# Binder side chains at the surface of a LexA DNA-binding domain

The target is the LexA DNA binding domain-containing protein from Prevotella sp. tf2-5.

Target sequence: MSSFAINYSVDEKNDTFQDLMTRLTAKQKALLLALAHSEKDVQPTSGQFIRKYHLTSASAVQRSLSALQEKDIVTSNNGQYFIYDYFLYYWLKQQ

Starting binder sequence: SLSPEEDELLEYGMRYFKVLRRASRRPGNVLLEADYEELKEIKEELEEFREKVKDDNFLKFHVENLLDEIDQIIEEYEEWLAQ

Backbone model:
């Protein structure tokens, strides 16, 4: 698999994802980045997660999760939270 | 870094996107028979990959989304052929 093709695909979406990030609050961005870099079965409102990613509180995280779900950026299933767009997930892991 | 299975899914996504990109860059944005055949190959490989990752809810979610997109294009092309 050519790394050039992968890099070109990410670059083509870069402006779209940067624009998406400009529409989020600082807390929403921090949470989204934390979700991208964490284990998929983590509870984002847990004290361990909050301390690891320097988030403010469980209630602030919950409000940010709700906002990201309303924007269709994040979905939940059986208490797990996933980033909807797989290329966005990959792009966020690079940040 | 991505796990091996996450890397494999990314490669399927890139193969799919490459087909769409080359079709969109042709005059008239046409899907050719070679593109359709490549999409069918990607679909077959993804169906095998789906079984491999069936116990991973995150990967399963994304594999199903990618398959749904590919299936929609294949169905439209086959309907066009049947006209």
């Amino acid at each position: 698999m050519s790394s050039f093709a992968i890099n070109y695909s990410v670059d083509e979406k870069n402006d779209t994802f940067q624009d998406l990030m400009t529409r989020l609050t600082a807390k929403q961005k921090a949470l989204l980045l934390a979700l991208a870099h964490s284990e998929k079965d983590v509870q984002p409102t847990s004290g361990q997660f909050i301390r690891k990613y320097h988030l403010t509180s469980a209630s602030a995280v919950q409000r940010s999760l709700s906002a990201l779900q309303e924007k269709d950026i994040v979905t939940s299933n059986n208490g797990q939270y996933f980033i909807y767009d797989y290329f966005l997930y990959y792009w966020l892991k690079q940040q | 870094s991505l796990s091996p299975e996450e890397d494999e899914l990314l490669e399927y996504g890139m193969r799919y996107f490459k087909v769409l990109r080359r079709a969109s860059r042709r005059p008239g944005n046409v899907l050719l028979e070679a593109d359709y055949e490549e999409l069918k190959e990607i679909k077959e490989e993804l169906e095998e990959f789906r079984e491999k990752v069936k116990d991973d809810n995150f990967l399963k979610f994304h594999v199903e989304n990618l398959l749904d997109e590919i299936d929609q294009i294949i169905e439209e092309y086959e309907e066009w052929l049947a006209q």

Every structure and every outcome described here is computed, with designs judged by how their modelled interfaces look; nothing has been measured in a laboratory.

## Helix 1 and helix 3 at the target's aromatic residues

The first round changes glutamate 6 to leucine. Glu6 sits near the start of the binder's helix 1, where its backbone hydrogen-bonds to the target's Tyr86 and its side chain hydrogen-bonds to the target's Tyr89 and rests against it. The variant ranks far lower than the starting design, which remains the current lead. Leu6 holds no lasting contact with the target, and the binder is placed differently as a whole. A likely reason is polarity: leucine cannot hydrogen-bond to Tyr89 through its side chain.

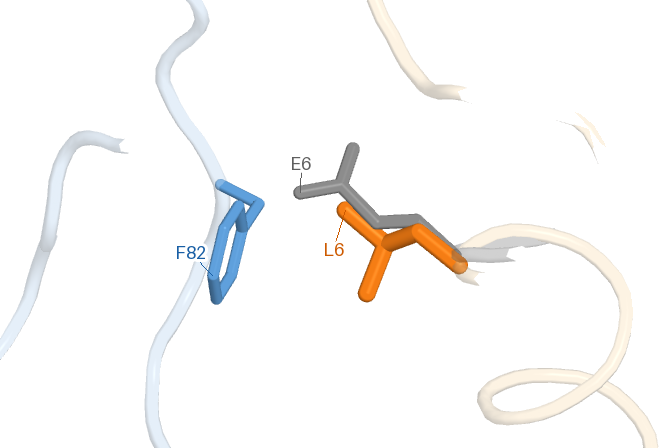
Glutamate 6 to leucine, with the old binder laid onto the new pose: old side chain gray, new one orange, target residue Phe82 blue. The close-ups each come from a single predicted structure, whose polar contacts are dashed; only those that persist from model to model count as bonds in the text.

The next change is phenylalanine 58 to tyrosine, in the binder's helix 3. Phe58 nestles among the target's Lys40, Phe82, Tyr86 and Tyr89, three of them aromatic. With tyrosine there, the design is predicted to bind far worse, and the lead is unchanged. The model no longer settles on a placement it trusts, so the new contacts cannot be read. Tyrosine is phenylalanine plus a hydroxyl, so the added polar group is probably unwelcome in this mostly aromatic setting.

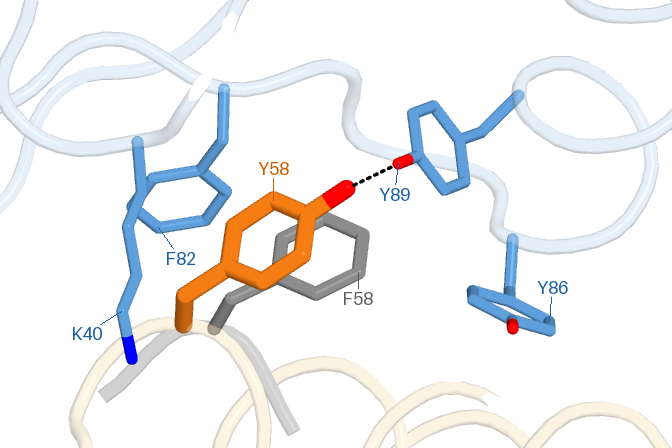
Phenylalanine 58 to tyrosine, with target residues Lys40, Phe82, Tyr86 and Tyr89.

## The middle and far half of helix 1

This round changes glycine 13 to isoleucine. Gly13 lies midway along helix 1 and, having no side chain, only grazes the target's Phe87. Predicted affinity stays about level, so the change is not carried forward. Ile13 does reach the target, resting on Tyr86 and Phe87, while the binder shifts somewhat in its placement. The extra greasy contact may be offset by that shift, though the contacts alone do not settle it.

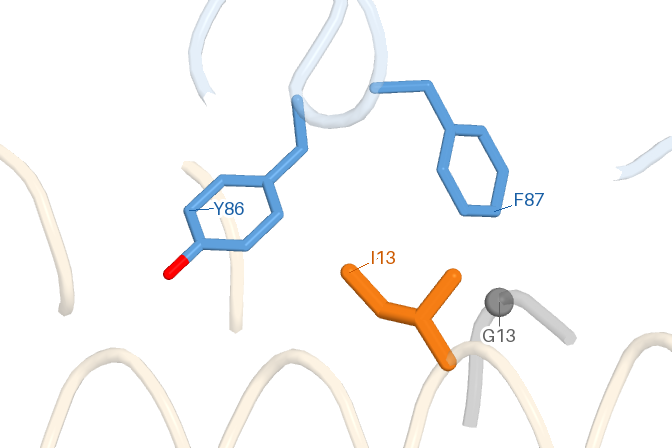
Glycine 13 to isoleucine, with target residues Tyr86 and Phe87.

Further along helix 1, arginine 21 is changed to tryptophan. In the current lead, Arg21 lies against the target's Tyr8. The variant is far less likely to bind, by the model, and the lead stands. No trustworthy placement emerges for Trp21. The change swaps a flexible, positively charged chain for a bulky, uncharged ring, and this spot may have no room for that ring.

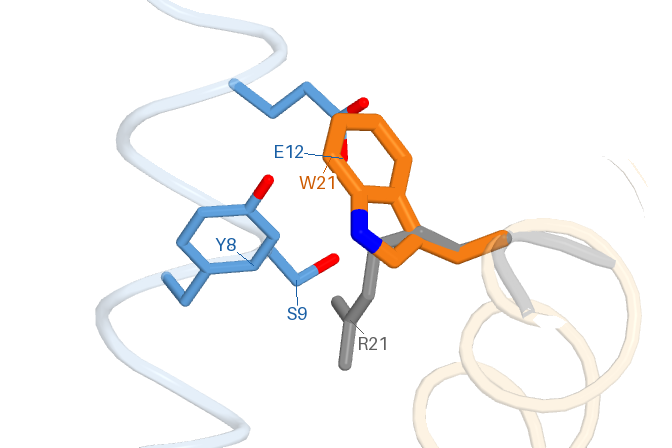
Arginine 21 to tryptophan, the variant laid onto the earlier design's pose, with target residues Tyr8, Ser9 and Glu12.

One helical turn before Arg21, phenylalanine 17 is changed to aspartate. Phe17 has only a glancing contact with the target's Ser9. The variant ranks higher and becomes the current lead, so Asp17 is carried forward. Asp17 lies against the target's Phe87, and the binder shifts. Nearby, the binder's Leu20 now meets Tyr8, and Arg21 hydrogen-bonds to the backbone of the target's Asp11 while sitting close to Lys13, a like charge. A negative charge plausibly suits this neighbourhood, where it can offset the positive charge of Lys13.

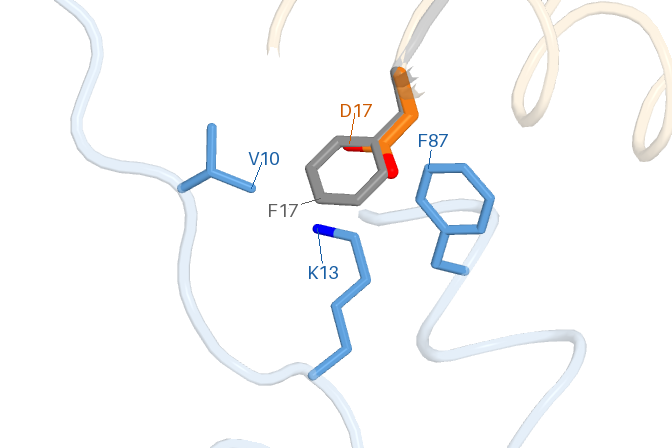
Phenylalanine 17 to aspartate, with the old binder laid onto the new pose and target residues Val10, Lys13 and Phe87.

With Asp17 in place, position 13 comes up once more, this time as glycine 13 to tyrosine. Gly13 still does little more than brush the target's Phe87. Predicted affinity rises, and the design with both Tyr13 and Asp17 is the new current lead. Tyr13 lies against Tyr86 and Phe87, the same pair that isoleucine reached. An aromatic ring probably suits these two aromatic neighbours, though the isoleucine was judged with Phe17 still present, so the two results are not a strict comparison.

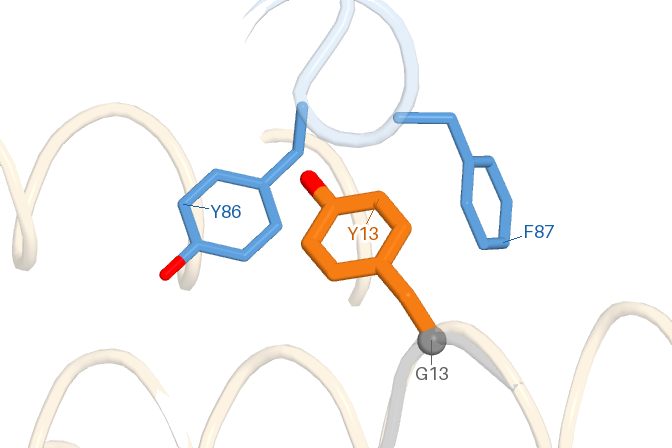
Glycine 13 to tyrosine, with target residues Tyr86 and Phe87.

## Helix 2, and helix 1 beside Lys13

In helix 2, lysine 52 is changed to arginine. Lys52 has no lasting contact with the target. The variant ranks about even with the current lead, which is kept. Arg52 does not touch the target either. Elsewhere, the binder's Glu6 gains a salt bridge with the target's Lys40, and Trp80 a hydrogen bond to Ser2, yet neither moves the ranking. A swap of one positive charge for another, away from the interface, would be expected to matter little.

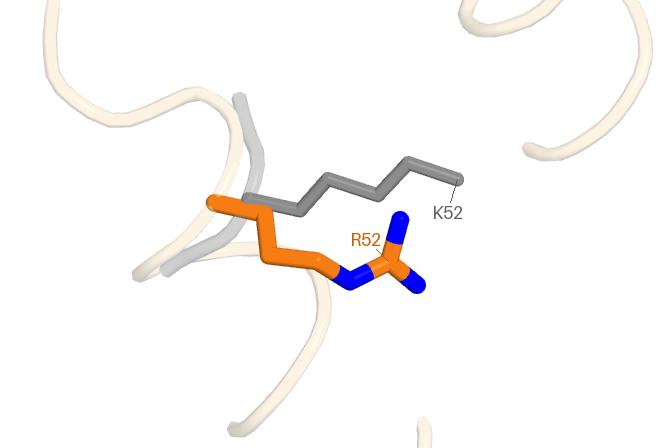
Lysine 52 to arginine, where no target residue is close enough to be drawn.

The change in this round is aspartate 17 to phenylalanine, which restores the starting residue while keeping Tyr13. In the current lead, Asp17 hydrogen-bonds to the target's Tyr8, forms a salt bridge with Lys13 and lies against Phe87. The variant is predicted to bind far worse, and Asp17 stays. Phe17 rests on Tyr8 and Phe87, but the binder shifts; Leu20 loses Ile6, and Arg21 loses both its hydrogen bond to the Asp11 backbone and its closeness to Lys13. The likely reason is that phenylalanine has no charge to offer Lys13 and no side-chain hydrogen bond for Tyr8.

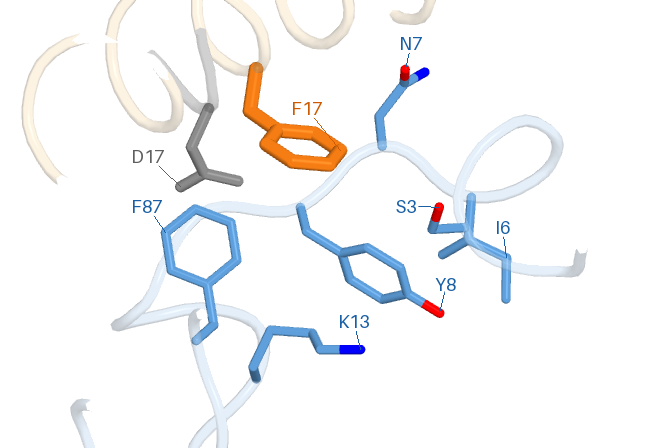
Aspartate 17 to phenylalanine, with target residues Ser3, Ile6, Asn7, Tyr8, Lys13 and Phe87.

## The far half of helix 3 and the loop after helix 1

Here isoleucine 73, in helix 3, is changed to arginine. Ile73 makes slight contact with the target's Phe4. This change is expected to hurt binding, and the lead is retained. Arg73 finds no lasting contact, and the binder shifts. The damage shows up in helix 1: Asp17 loses its hydrogen bond to Tyr8, Leu20 its contact with Ile6, and Arg21 its hydrogen bond to the Asp11 backbone. Replacing a greasy side chain with a charged one may disturb how the binder sits, since so little direct contact is lost.

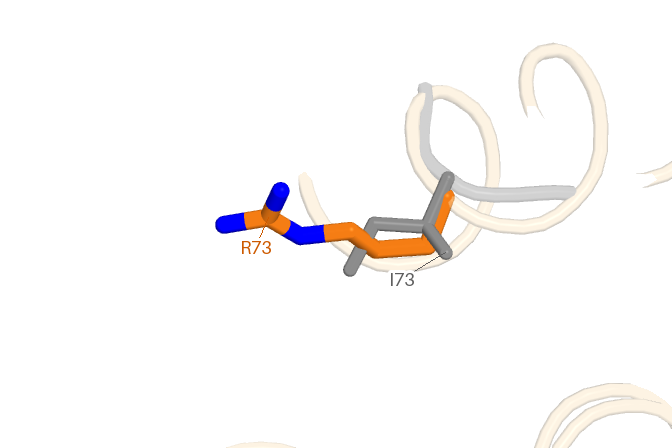
Isoleucine 73 to arginine, with the old binder laid onto the new pose and no target residue close enough to be drawn.

A turn further along helix 3, glutamate 76 is changed to glycine. Glu76 rests against the target's Phe4. Predicted affinity is essentially unchanged, and the current lead is kept. Gly76 only skims Phe4. The contact given up is probably worth little, as a charged side chain gains little from lying against a greasy ring.

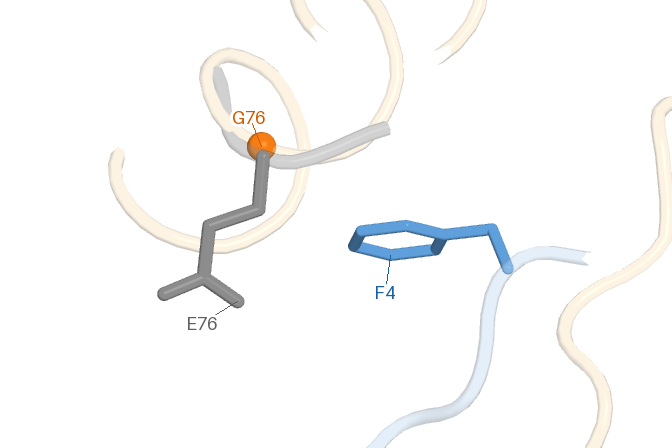
Glutamate 76 to glycine, with target residue Phe4.

In the loop that follows helix 1, valine 30 is changed to glutamate. Val30 lies against the target's Ser3. The variant is about as likely to bind as the current lead, by the model, and is not carried forward. Glu30 occupies the same place against Ser3. A small polar serine probably makes little distinction between a greasy and a charged neighbour.

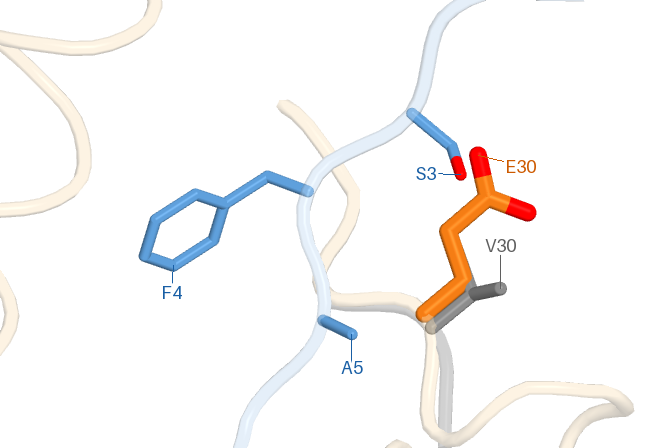
Valine 30 to glutamate, with target residues Ser3, Phe4 and Ala5.

## Helix 1 beside Lys13, and the middle of helix 3

Aspartate 17 is now changed to asparagine, a side chain of nearly the same size but without the charge. The residue it replaces holds a hydrogen bond to the target's Tyr8, a salt bridge with Lys13 and contact with Phe87. The variant ranks lower, and Asp17 remains in the lead. Only the contact with Phe87 survives at Asn17. Around it, Arg21 gives up Tyr8 and the Asp11 backbone and moves against Val10, and Leu20 loses Ile6. Since size barely changes, the missing negative charge is the likeliest cause.

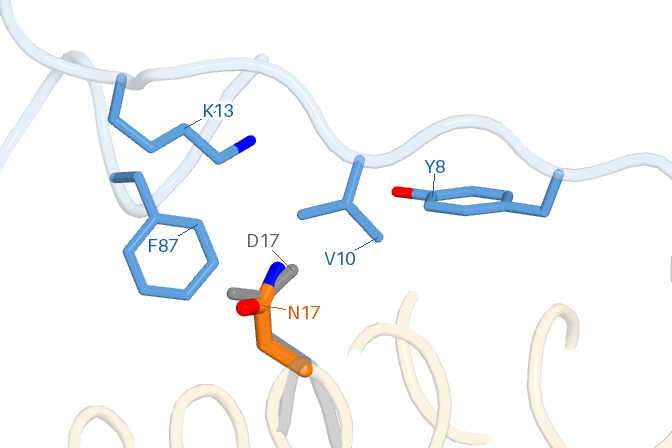
Aspartate 17 to asparagine, with target residues Tyr8, Val10, Lys13 and Phe87.

In the middle of helix 3, glutamate 69 is changed to glutamine. Glu69 has no lasting contact with the target. The variant ranks level with the current lead, which does not change. Gln69 makes no lasting contact either, so removing this charge probably goes unnoticed at the interface.

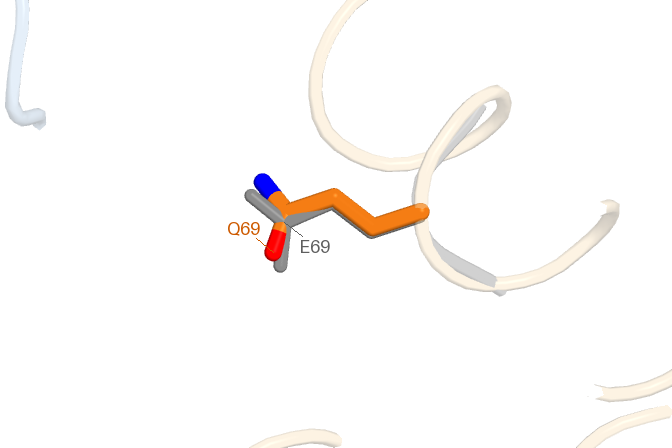
Glutamate 69 to glutamine, where no target residue is close enough to be drawn.

One turn earlier on the same helix, asparagine 65 is changed to glutamine. Asn65 just reaches the target's Tyr84. No clear difference in predicted binding follows, and the lead is kept. The longer Gln65 does lie against Tyr84, and its side chain hydrogen-bonds to that residue's backbone. Why these added contacts bring no gain is not explained by the contacts themselves.

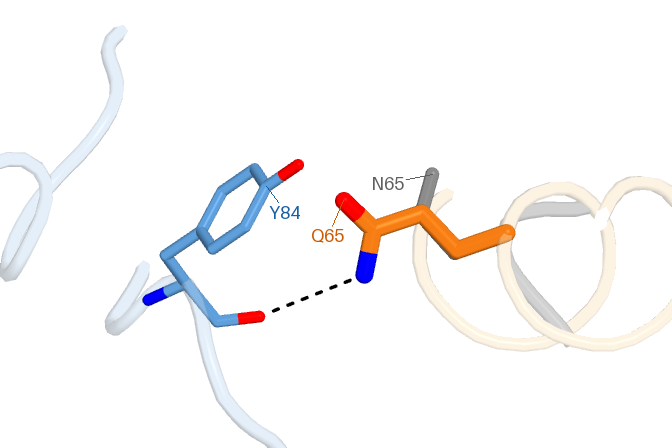
Asparagine 65 to glutamine, with target residue Tyr84.

## The start of helix 1, the chain end and the following loop

Position 6 returns with glutamate 6 to lysine. In the current lead, Glu6 still has its backbone hydrogen bond to the target's Tyr86 and its side-chain hydrogen bond to Tyr89. Predicted affinity holds steady, and glutamate is kept. Lys6 preserves both bonds and adds contacts with Tyr90, which the binder's Asp7 also now hydrogen-bonds. Against that, Ser24 loses Tyr8, Asn29 loses Ile6 and His62 loses Tyr84. Lysine, like glutamate, is long and polar, which is probably why it can keep the bond to Tyr89 despite its opposite charge.

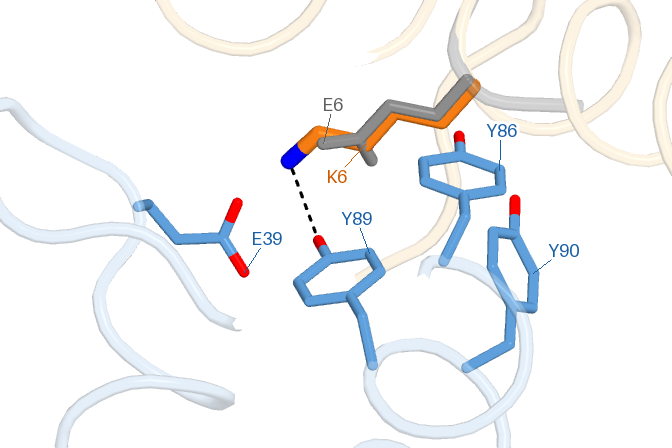
Glutamate 6 to lysine, with target residues Glu39, Tyr86, Tyr89 and Tyr90.

Back in the loop after helix 1, leucine 31 is changed to alanine. Leu31 lies against the target's Phe4 and Ile6, and its backbone hydrogen-bonds to the backbone of Phe4. The variant is predicted to bind worse, and the lead stands. Ala31 has no lasting contact with the target. Asn29 also loses Ile6, and Trp80 its hydrogen bond to the Ser3 backbone. Alanine is probably too small to fill the greasy space beside Phe4 and Ile6.

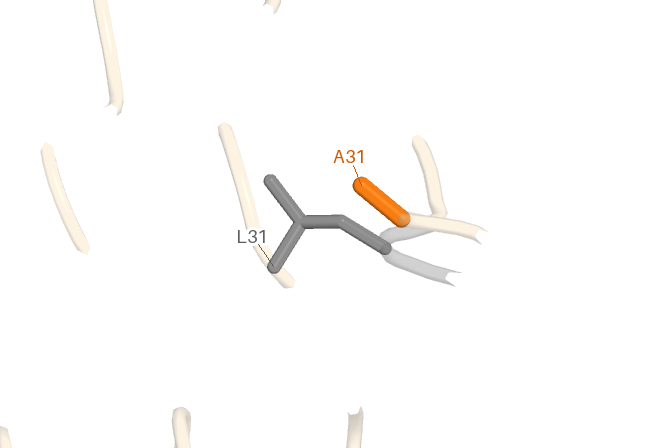
Leucine 31 to alanine, with the old binder laid onto the new pose and no target residue close enough to be drawn.

This round changes glutamate 6 to tryptophan. The glutamate's bonds to the target's Tyr86 and Tyr89 are as before. The variant ranks far lower, and Glu6 remains. The model gives no dependable placement for Trp6. As with leucine here, a large, mostly greasy side chain seems a poor substitute for a flexible polar one.

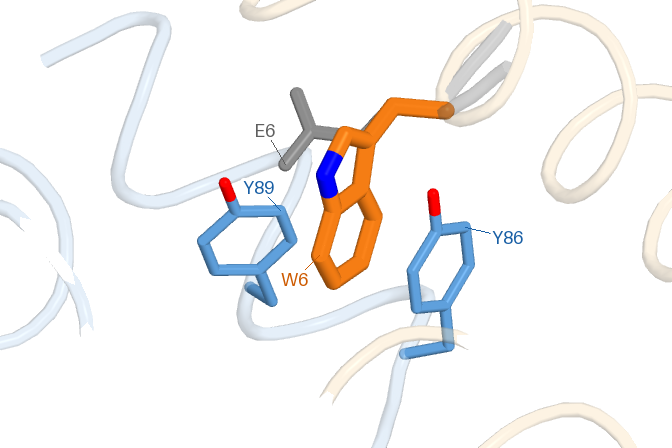
Glutamate 6 to tryptophan, the variant laid onto the earlier design's pose, with target residues Tyr86 and Tyr89.

At the very start of the binder chain, serine 1 is changed to glycine. Ser1 has only a fleeting contact with the target's Lys93. The ranking hardly moves, and the current lead is kept. Gly1 touches Lys93 just as lightly, while Glu6 gains a salt bridge with Lys40. With so little contact at stake, a small effect is unsurprising.

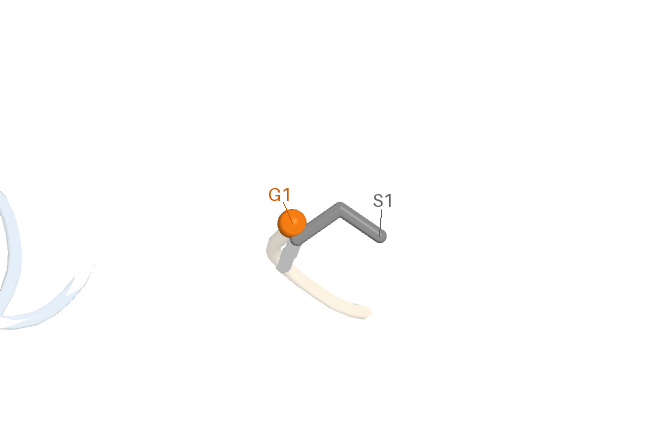
Serine 1 to glycine, where no target residue is close enough to be drawn.

## The full interface

The best design overall carries two changes from the starting binder, glycine 13 to tyrosine and phenylalanine 17 to aspartate. It ranks far above the start, and its modelled interface is a confident one.

Final binder sequence: SLSPEEDELLEYYMRYDKVLRRASRRPGNVLLEADYEELKEIKEELEEFREKVKDDNFLKFHVENLLDEIDQIIEEYEEWLAQ

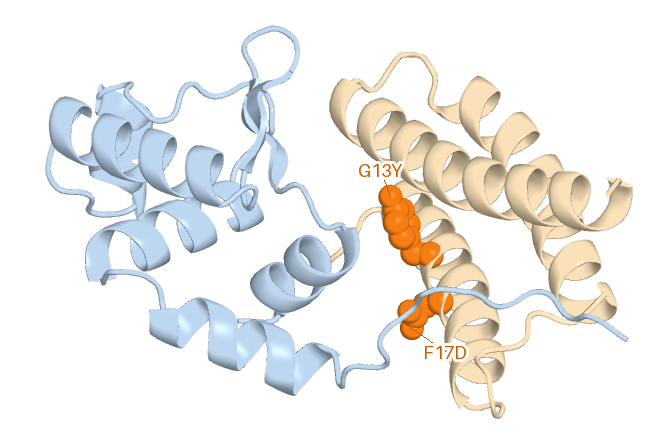
The whole final complex, target pale blue and binder pale orange, with the side chains that differ from the start shown as orange spheres.

## What this target wants from a binder

The predictions favor a binder whose helix 1 runs along the target's Tyr86, Phe87, Tyr89 and Tyr90, then reaches Tyr8 and Lys13. Near the start of that helix, position 6 calls for a long polar side chain that can hydrogen-bond to Tyr89. Glutamate and lysine are rated alike, while leucine and tryptophan are rated far worse. At position 13, tyrosine against Tyr86 and Phe87 is favored over bare glycine; isoleucine brings no clear gain, though it was judged before Asp17 was in place.

Position 17 gives the clearest lesson. Beside Lys13 and Tyr8 the predictions favor aspartate, with neutral asparagine lower and phenylalanine lower still. At position 21, arginine is preferred to tryptophan, the only alternative tried.

Two greasy sites also matter. Phenylalanine 58 sits among Phe82, Tyr86, Tyr89 and Lys40, where even an added hydroxyl is predicted to be costly. Leucine 31 covers Phe4 and Ile6, and cutting it back to alanine is expected to weaken binding. Isoleucine 73 is better left greasy than made arginine, although its direct contact is slight and the reason is less certain.

Positions 1, 30, 52, 65, 69 and 76 tolerate the changes tried, so they offer freedom but no predicted gain so far. The contacts of Leu10, Phe61, His62 and Trp80 look substantial in the model, but no change tests them. What to avoid, on this evidence, is a greasy side chain at position 6 or 17, a polar group added at position 58, and the loss of bulk at position 31. A new contact is not enough by itself: glutamine 65 gains a hydrogen bond and still ranks no higher.